Minibinder edits against a DUF4097 family beta strand repeat protein

The site on this target is a run of neighbouring beta strands and the loops that join them, and its chemistry is awkward. Much of the surface is glycine, serine and threonine: small side chains, many polar, with few pockets to fill. A binder has to find grip from scattered features, namely the aliphatic parts of L242 and V270, the ring of H240, the long chain of K200, and the hydroxyl groups and exposed backbone of the loops. It must cover the greasy spots without burying polar groups that are left unsatisfied.

The target is a DUF4097 family beta strand repeat protein from a Nocardioidaceae bacterium. The binder is a 93-residue helical minibinder that meets it with helices 1 and 2. Every structure and ranking here is a structure prediction model's opinion of the interface, not something measured in a lab.

Target sequence: MHEFDTPGPVRLRIKAQSGDIDVMAVDASTTSVDVQPGAGDAARELAEQTTVEQRGDDIVVLVPRRSGSFFRRMPSLDISVRVPIDSSIDAELNAGDLVSSGSLAAVRVKTGSGDIRLDTVTESTDVATGSGDVSVRDSRGSTRLSTGSGDIGLQSAGGRAALSTGSGDVRVRAAAGSVDIKTGSGDVQVDDAYAGVSIKSGSGDQQVGRAVRGRVDCQTASGDVHVGIAEGTAAWLDVHSLTGTVSSQLGETGPPSEGEETVEVRANTVNGDITVVRA

Starting binder sequence: SRRRELIQKIINTLKRIRDLLKKRPNDPKIKFNFFVAAEMYLLELEFFDPDLHEKMKKFKEEVEEIYKDPNPDIDKVIEKISKFIELLEKEIQ

Structure prediction before any mutation:
Amino acid sequence: MHEFDTPGPVRLRIKAQSGDIDVMAVDASTTSVDVQPGAGDAARELAEQTTVEQRGDDIVVLVPRRSGSFFRRMPSLDISVRVPIDSSIDAELNAGDLVSSGSLAAVRVKTGSGDIRLDTVTESTDVATGSGDVSVRDSRGSTRLSTGSGDIGLQSAGGRAALSTGSGDVRVRAAAGSVDIKTGSGDVQVDDAYAGVSIKSGSGDQQVGRAVRGRVDCQTASGDVHVGIAEGTAAWLDVHSLTGTVSSQLGETGPPSEGEETVEVRANTVNGDITVVRA
Amino acid sequence: SRRRELIQKIINTLKRIRDLLKKRPNDPKIKFNFFVAAEMYLLELEFFDPDLHEKMKKFKEEVEEIYKDPNPDIDKVIEKISKFIELLEKEIQ
Repeated sequence: MHEFDTPGPVRLRIKAQSGDIDVMAVDASTTSVDVQPGAGDAARELAEQTTVEQRGDDIVVLVPRRSGSFFRRMPSLDISVRVPIDSSIDAELNAGDLVSSGSLAAVRVKTGSGDIRLDTVTESTDVATGSGDVSVRDSRGSTRLSTGSGDIGLQSAGGRAALSTGSGDVRVRAAAGSVDIKTGSGDVQVDDAYAGVSIKSGSGDQQVGRAVRGRVDCQTASGDVHVGIAEGTAAWLDVHSLTGTVSSQLGETGPPSEGEETVEVRANTVNGDITVVRA
Repeated sequence: SRRRELIQKIINTLKRIRDLLKKRPNDPKIKFNFFVAAEMYLLELEFFDPDLHEKMKKFKEEVEEIYKDPNPDIDKVIEKISKFIELLEKEIQ
């Protein structure tokens, strides 16, 4: 257990080859770091060799690198951190999960394998994993989430968001800012969109539940596209399917009234159906 | 395998586009859908098969070059599509 006097937010910097990390943003003027070994002497030795120190406003946790791939087993560490509210994280892992709770200002996480789960991030979120799921509850600033293999979930995006996965599903529940989503293979769902949405996929279905404002651009080679348009919103449609059907519930609405919200929908699929509805 | 399934999807789509080009060689919707398919499958291949991604990118560029002519030679487009289908079929043998 390491404790530091930190009357204001800190920048938590973690570099580890392996380990599971739990970060709690709490209403306190102290920072604590607890490094617990998993089973075995190798994990105990790694925990003992881990340095934890304060360098100004930075709290630095360095787990030394170990070489070797015998049975591909790495010693495991459990790293529990409590930081002041609105602290930031900069973490690099080769393997392991990272979970945070409470309000953080900026979060940058990069891991080779492992799941990343974040709660509230007020300024910026930048998460990349090679293999594993990424989920963020409330990203109020800019958002960039990527995984090679795994799902991406984002409940609330306050600013611009860019989400990318090679293989896996992407879900955004509410987007106040523009959203750019790319997946090689997987389904995409955006529930409520209040700004522009761009979705591109090779394979998989795309759904925008309710578009209120801005441009919706949905493109896939194989998959169905479903776009809901908010009631009372004027819509301009440019939708095409090569082999499937295009179905629109929208009647002709005439020119927008003064102050009426407008949505432009561009949707293309080569193999699949396109459905546009009032939502 | 996921790679085999992807390659088969690309083959089927290209065969369909080729058949439509033979029936309606000057239909701009067929040209448009060819490039949508090419761009979206390139996105998928980027994650799964970088070597095939590069080959498909070159194939797409060759077809783009033919369509730069105001009177494009559609028989050449069909020939390029057929050759790329053959390449893909070898990949899943």

Each trial edits the parent, meaning the best design so far, and is compared with it. The starting binder is the first parent.

Trial 1 is M40N, in the middle of helix 2. It ranks lower than the parent, which stays in place. In the parent, the binder's M40 lies against the target's K200, S201, Q219, T220 and A221, a broad patch for one side chain. With N40 the model no longer settles on a pose it trusts, so no new contacts can be read. Asparagine is shorter and more polar, which probably costs the apolar cover that methionine gives.

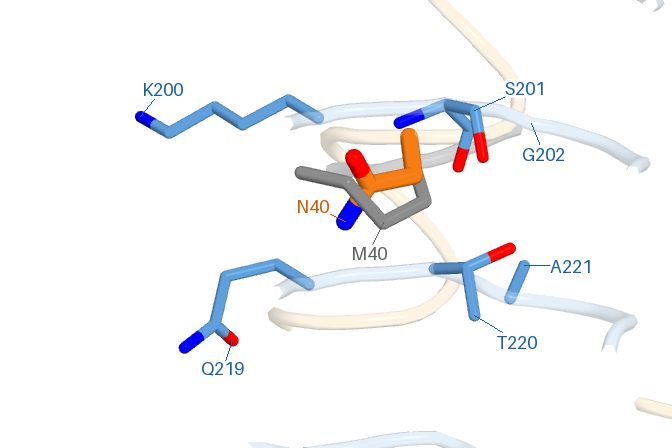
Close-up of M40N, with the old side chain in gray, the new one in orange and the target's K200, S201, G202, Q219, T220 and A221 in blue. Here and below, any dashes link polar atoms that lie close in one sampled model; the discussion ignores those that don't recur across predictions.

Trial 2 is F47L, near the end of helix 2. The edit makes a poorer predicted binder, and the parent is kept. The binder's F47 sits against the target's T165, G166 and G184, while L47 reaches only G148. Nearby, M40 loses Q219 and A221 and L43 loses K200, though N33 gains V270. Leucine is still greasy but lacks the flat aromatic ring, which may be what covers these small residues well.

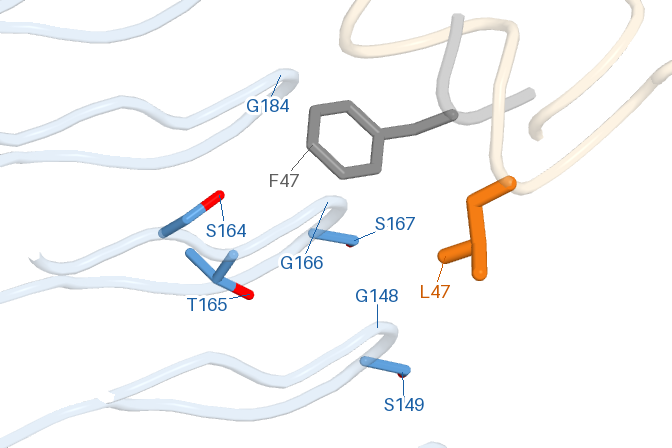
Close-up of F47L, with the target's G148, S149, S164, T165, G166, S167 and G184.

Trial 3 combines I17K/L20I in helix 1 with N33H in helix 2. The combination ranks far lower, so the parent does not change. In the parent, all three of these binder residues touch the target's L242; in the variant, none has a confidently placed contact. A lysine in place of I17 puts a charge beside a greasy leucine, a likely part of the problem, but the trial cannot separate the three edits.

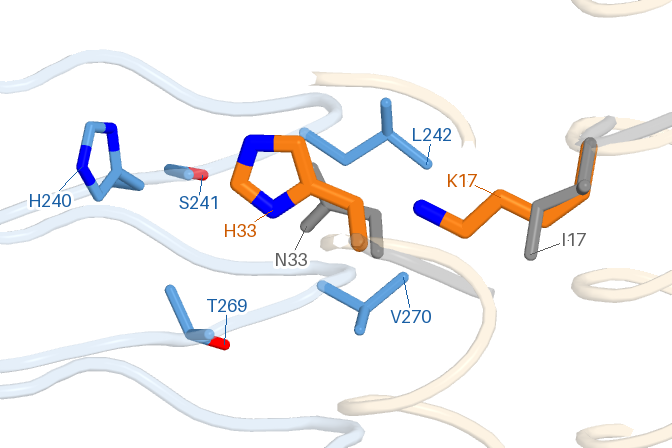
Close-up of N33H and I17K, the variant laid onto the earlier design's pose, with the target's H240, S241, L242, T269 and V270.

Trial 4 is E44A, in helix 2. It is predicted to weaken binding, and the parent stays. The binder's E44 rests against the target's G184, S185 and G202, and its side chain hydrogen-bonds to both the side chain and the backbone of S203. A44 keeps only the contact with G184. Alanine cannot make those hydrogen bonds, and their loss is the likeliest reason for the lower rank.

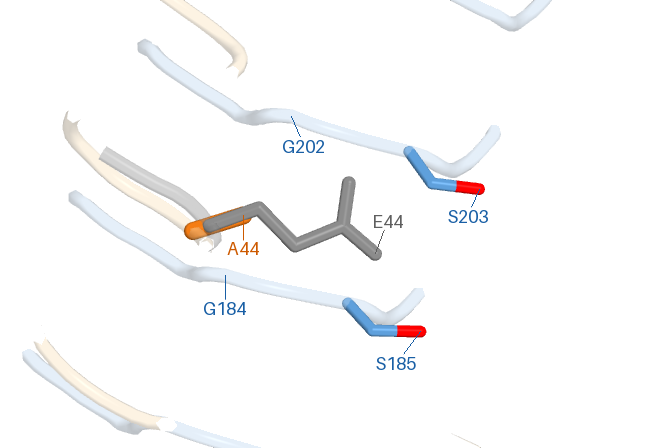
Close-up of E44A, with the target's G184, S185, G202 and S203.

Trial 5 is N33D/Y41H/F47Y, all in helix 2. It is predicted to be strongly deleterious, and the parent is kept. Before the edits, the binder's N33 touches the target's L242, Y41 covers A221 and hydrogen-bonds to S222, and F47 covers T165, G166 and G184. Afterward, none of the three has a reliable position. The new acid at 33 would sit by a greasy leucine, which may hurt, but the blame cannot be divided among the edits.

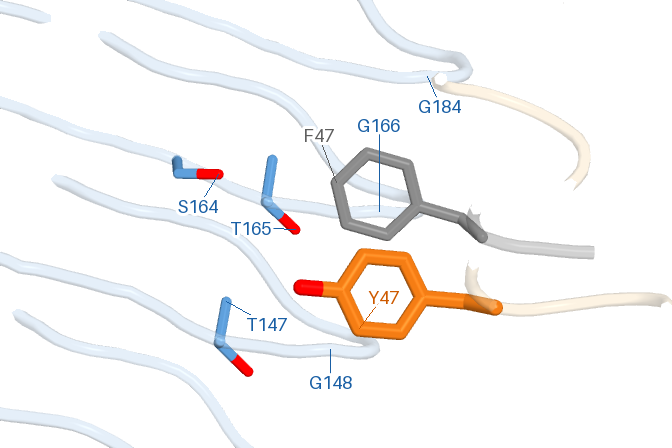
Close-up of F47Y, with the target's T147, G148, S164, T165, G166 and G184.

Trial 6 is N33H alone. It is predicted to bind better than the parent and becomes the new parent. The binder's N33 touches only the target's L242, whereas H33 reaches H240, L242 and V270. Histidine is larger than asparagine and has an aromatic ring, so it can plausibly cover more of this mixed patch while staying polar. The result also suggests that N33H was not what sank trial 3.

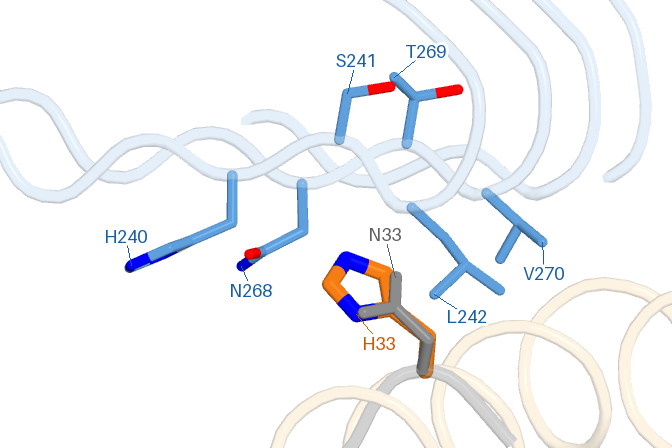
Close-up of N33H, with the target's H240, S241, L242, N268, T269 and V270.

Trial 7 is M40I/E44I, one helical turn apart in helix 2. The pair ranks far lower, and the parent stays. It replaces the binder's M40, which covers the target's K200 to A221 patch, and E44, which hydrogen-bonds to S203. Neither isoleucine is confidently placed. I44 cannot hydrogen-bond through its side chain, which fits the result of E44A, but the share owed to M40I is unknown.

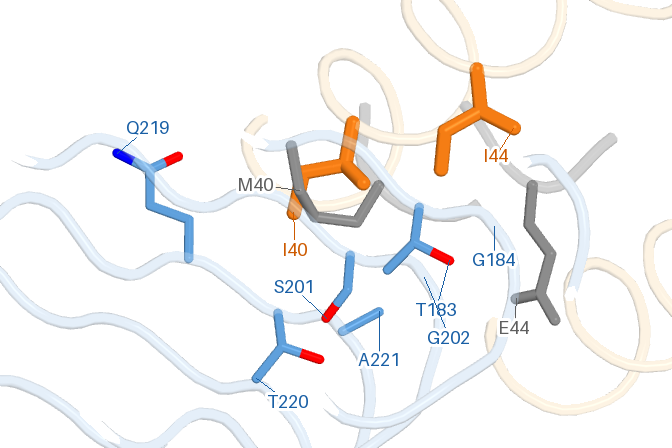
Close-up of M40I and E44I, with the target's T183, G184, S201, G202, Q219, T220 and A221.

Trial 8 is K29E/F32R at the start of helix 2, with H53M in helix 3. The trio is a better predicted binder and becomes the parent. The binder's K29 makes only slight contact with the target's S241 and L242, while E29 hydrogen-bonds to H240 and lies against it. F32 sits on N268; R32 moves to H240. H33 also gains a hydrogen bond to the backbone of T269. Position 53 has no lasting contact with the target before or after. Swapping a positive side chain for a negative one beside a histidine may help, but no single edit earns the credit.

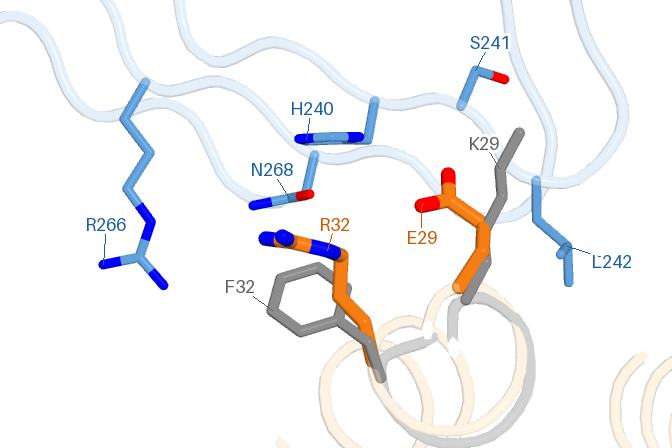
Close-up of K29E and F32R, with the target's H240, S241, L242, R266 and N268.

Trial 9 is R16K in helix 1 with E61D in helix 3. It is predicted to be neutral, so the parent is not replaced. The binder's R16 lies against the target's T243, while K16 hydrogen-bonds to N271 instead. Position 61 has no steady contact in either design. Both edits keep the charge, which fits the lack of change.

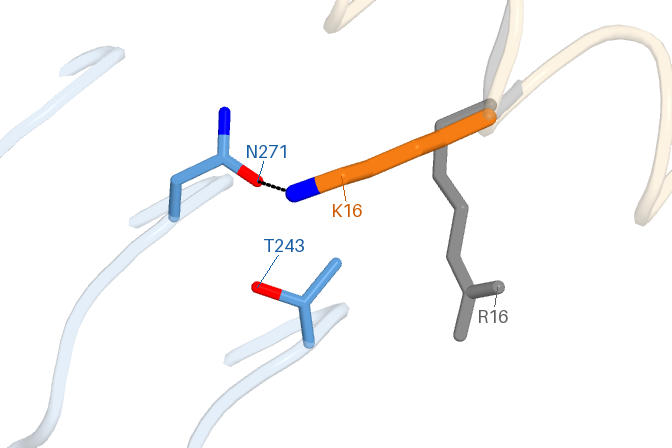
Close-up of R16K, with the target's T243 and N271.

Trial 10 is E29I/R32D, at the start of helix 2. The pair is predicted to bind worse, and the parent stays. The binder's I29 still touches the target's H240 but loses the hydrogen bond that E29 makes there. D32 has no steady contact, where R32 lay against H240. The shorter aspartate probably cannot reach as far as arginine, though the two edits cannot be told apart.

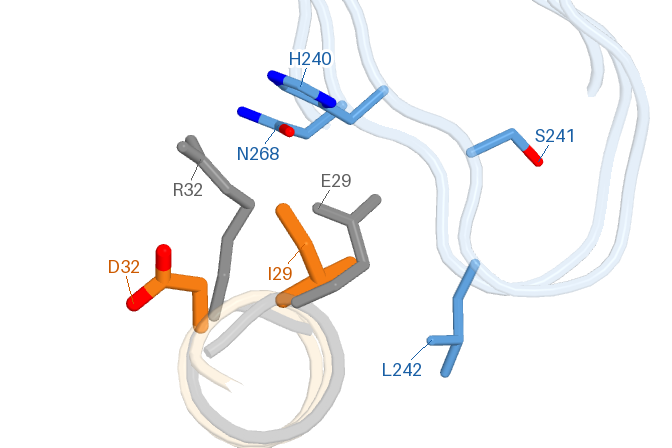
Close-up of E29I and R32D, with the target's H240, S241, L242 and N268.

Trial 11 is R16K by itself. It ranks level with the parent, which is kept. The binder's K16 makes only light contact with the target's T243 and N271, where R16 lies against T243. Here the hydrogen bond seen in trial 9 is absent, yet the rank is again unchanged. This position seems to tolerate either long, positively charged side chain.

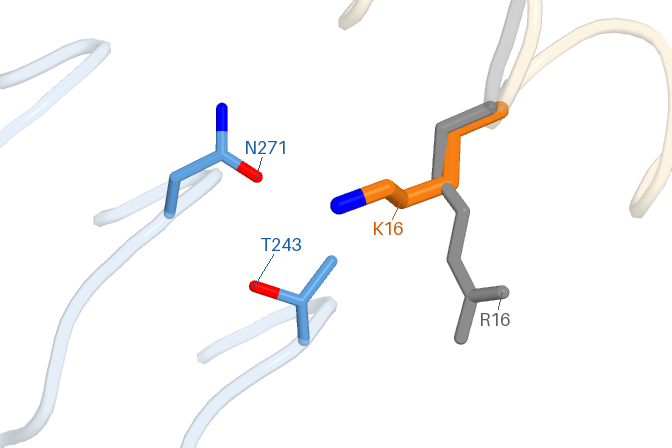
Close-up of R16K, with the target's T243 and N271.

Trial 12 is L43D/F48Y, in the second half of helix 2. It is a far poorer predicted binder, and the parent stays. The binder's L43 covers the target's K182, T183, K200 and S201, while F48 only grazes G166, S167 and S185. Neither new side chain has a trusted position. An acid near two lysines might look attractive on charge alone, but aspartate gives up leucine's greasy surface, which may matter more. The effect of F48Y is not isolated.

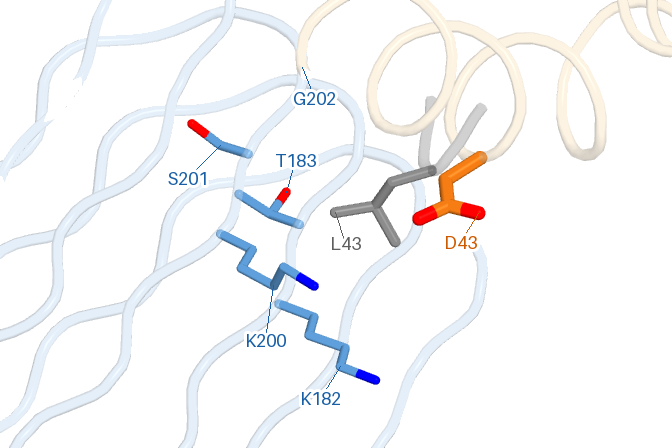
Close-up of L43D, with the target's K182, T183, K200, S201 and G202.

Trial 13 is R32Q/V36A/F47G, spread along helix 2. It is predicted to weaken binding greatly, and the parent is kept. The binder shifts to a different pose, with Q32 hydrogen-bonding to the target's S101 and to the backbone of A25 and S101, and A36 touching S101. The parent's contacts from R32 to H240, from V36 to N268 and V270, and from F47 to T165 and G166 are gone. Two of the edits remove greasy bulk, which may loosen the original placement, but the trial cannot say which edit matters most.

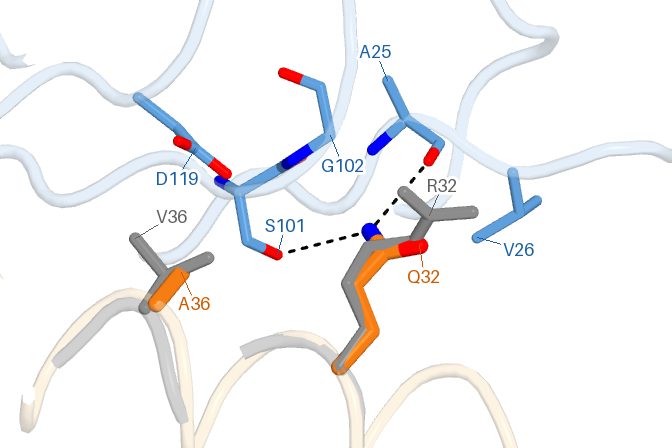
Close-up of R32Q and V36A, the old binder laid onto the new pose, with the target's A25, V26, S101, G102 and D119.

Trial 14 is L20F in helix 1 with E29R/A37K in helix 2. It ranks far below the parent, which stays. The binder's L20 covers the target's L242, E29 hydrogen-bonds to H240, and A37 lightly touches A221 and V270. None of the replacements is placed with confidence. A long, charged lysine where a small alanine sat near greasy residues is one plausible cause among three.

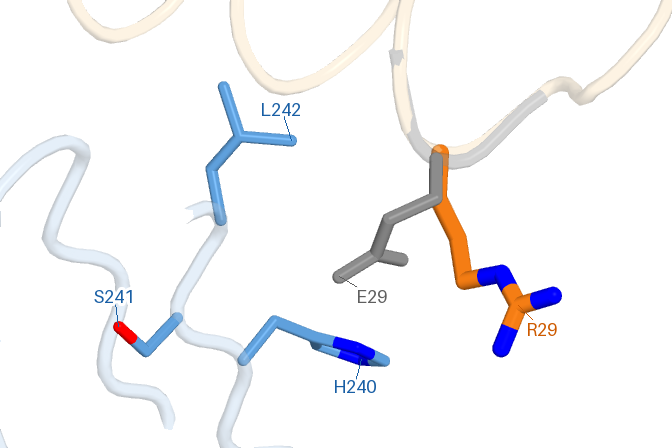
Close-up of E29R, the variant laid onto the earlier design's pose, with the target's H240, S241 and L242.

Trial 15 is K9S in helix 1 with R32N in helix 2. The pair is predicted to be deleterious, so the parent remains. The binder's K9 hydrogen-bonds to the target's S203, but S9 has no steady contact. N32 only brushes N268, where R32 lay against H240. Y41 also loses its hydrogen bond to S222. Both new side chains are shorter, which probably explains the lost reach, but their effects are not separated.

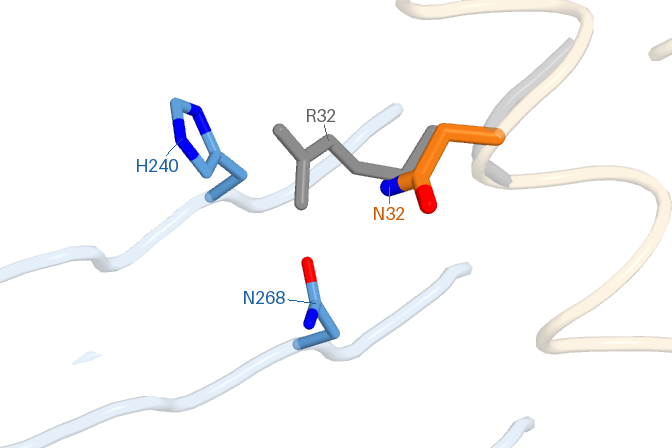
Close-up of R32N, with the target's H240 and N268.

Trial 16 is R2P, near the start of helix 1, with L42M in helix 2. It ranks higher than the parent and replaces it. The binder's R2 gives up its hydrogen bond to the target's S167, and P2 has no steady contact. Position 42 touches nothing on the target before or after, and L43 loses T183. The contacts do not explain this gain, and the two edits cannot be separated.

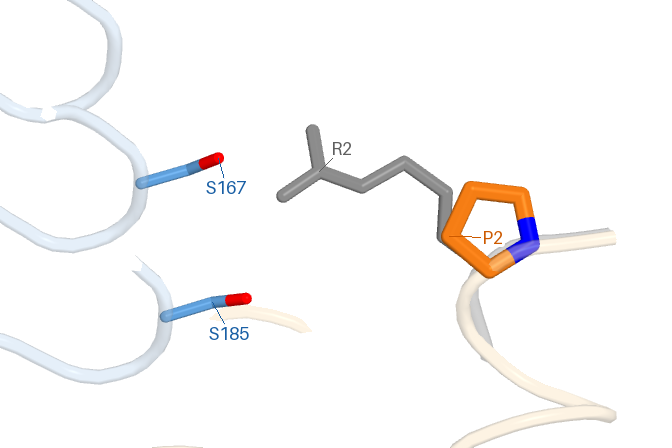
Close-up of R2P, with the target's S167 and S185.

The best design overall is the one from trial 16. It carries R2P, K29E, F32R, N33H, L42M and H53M, and it is predicted to bind far better than the starting binder.

Final binder sequence: SPRRELIQKIINTLKRIRDLLKKRPNDPEIKRHFFVAAEMYMLELEFFDPDLMEKMKKFKEEVEEIYKDPNPDIDKVIEKISKFIELLEKEIQ

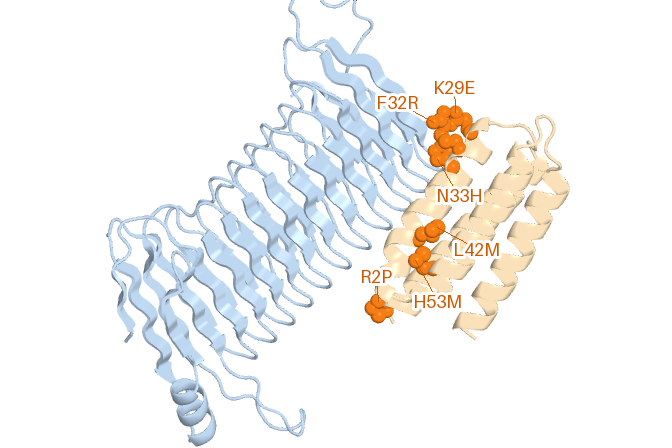
The whole final complex, with the target in pale blue, the binder in pale orange and the side chains that differ from the start as orange spheres.

What this target wants, as far as the predictions show, is a helix 2 that matches each part of the surface in turn. Around the target's H240, L242 and V270, they favor histidine at binder position 33, the best-supported gain because it was tried alone. Glutamate at 29 and arginine at 32 look suitable beside H240, but they arrived together, and every later change to them came in company.

Further along, the predictions favor methionine at 40 over the K200 to A221 patch, glutamate at 44 for S203, and phenylalanine at 47 over the small residues near G166. Each has a single-edit trial behind it: asparagine, alanine and leucine, respectively, all rank lower. Leucine at 43 probably belongs to the same greasy strip, though its only test was paired.

In helix 1, I17 and L20 cover L242 and are best kept greasy, with the caution that both were changed only in combinations. Position 16 accepts arginine or lysine. K9 may be worth keeping for S203, while the contact from R2 appears dispensable.

The predictions advise against trimming side chains that cover several target residues, and against giving up the hydrogen bonds of E44. Placing charge against the greasy patches also looks risky, though that rests on combined edits. Finally, a contact count is not a verdict: R16K changes contacts without changing rank, and the last gain comes with contacts lost.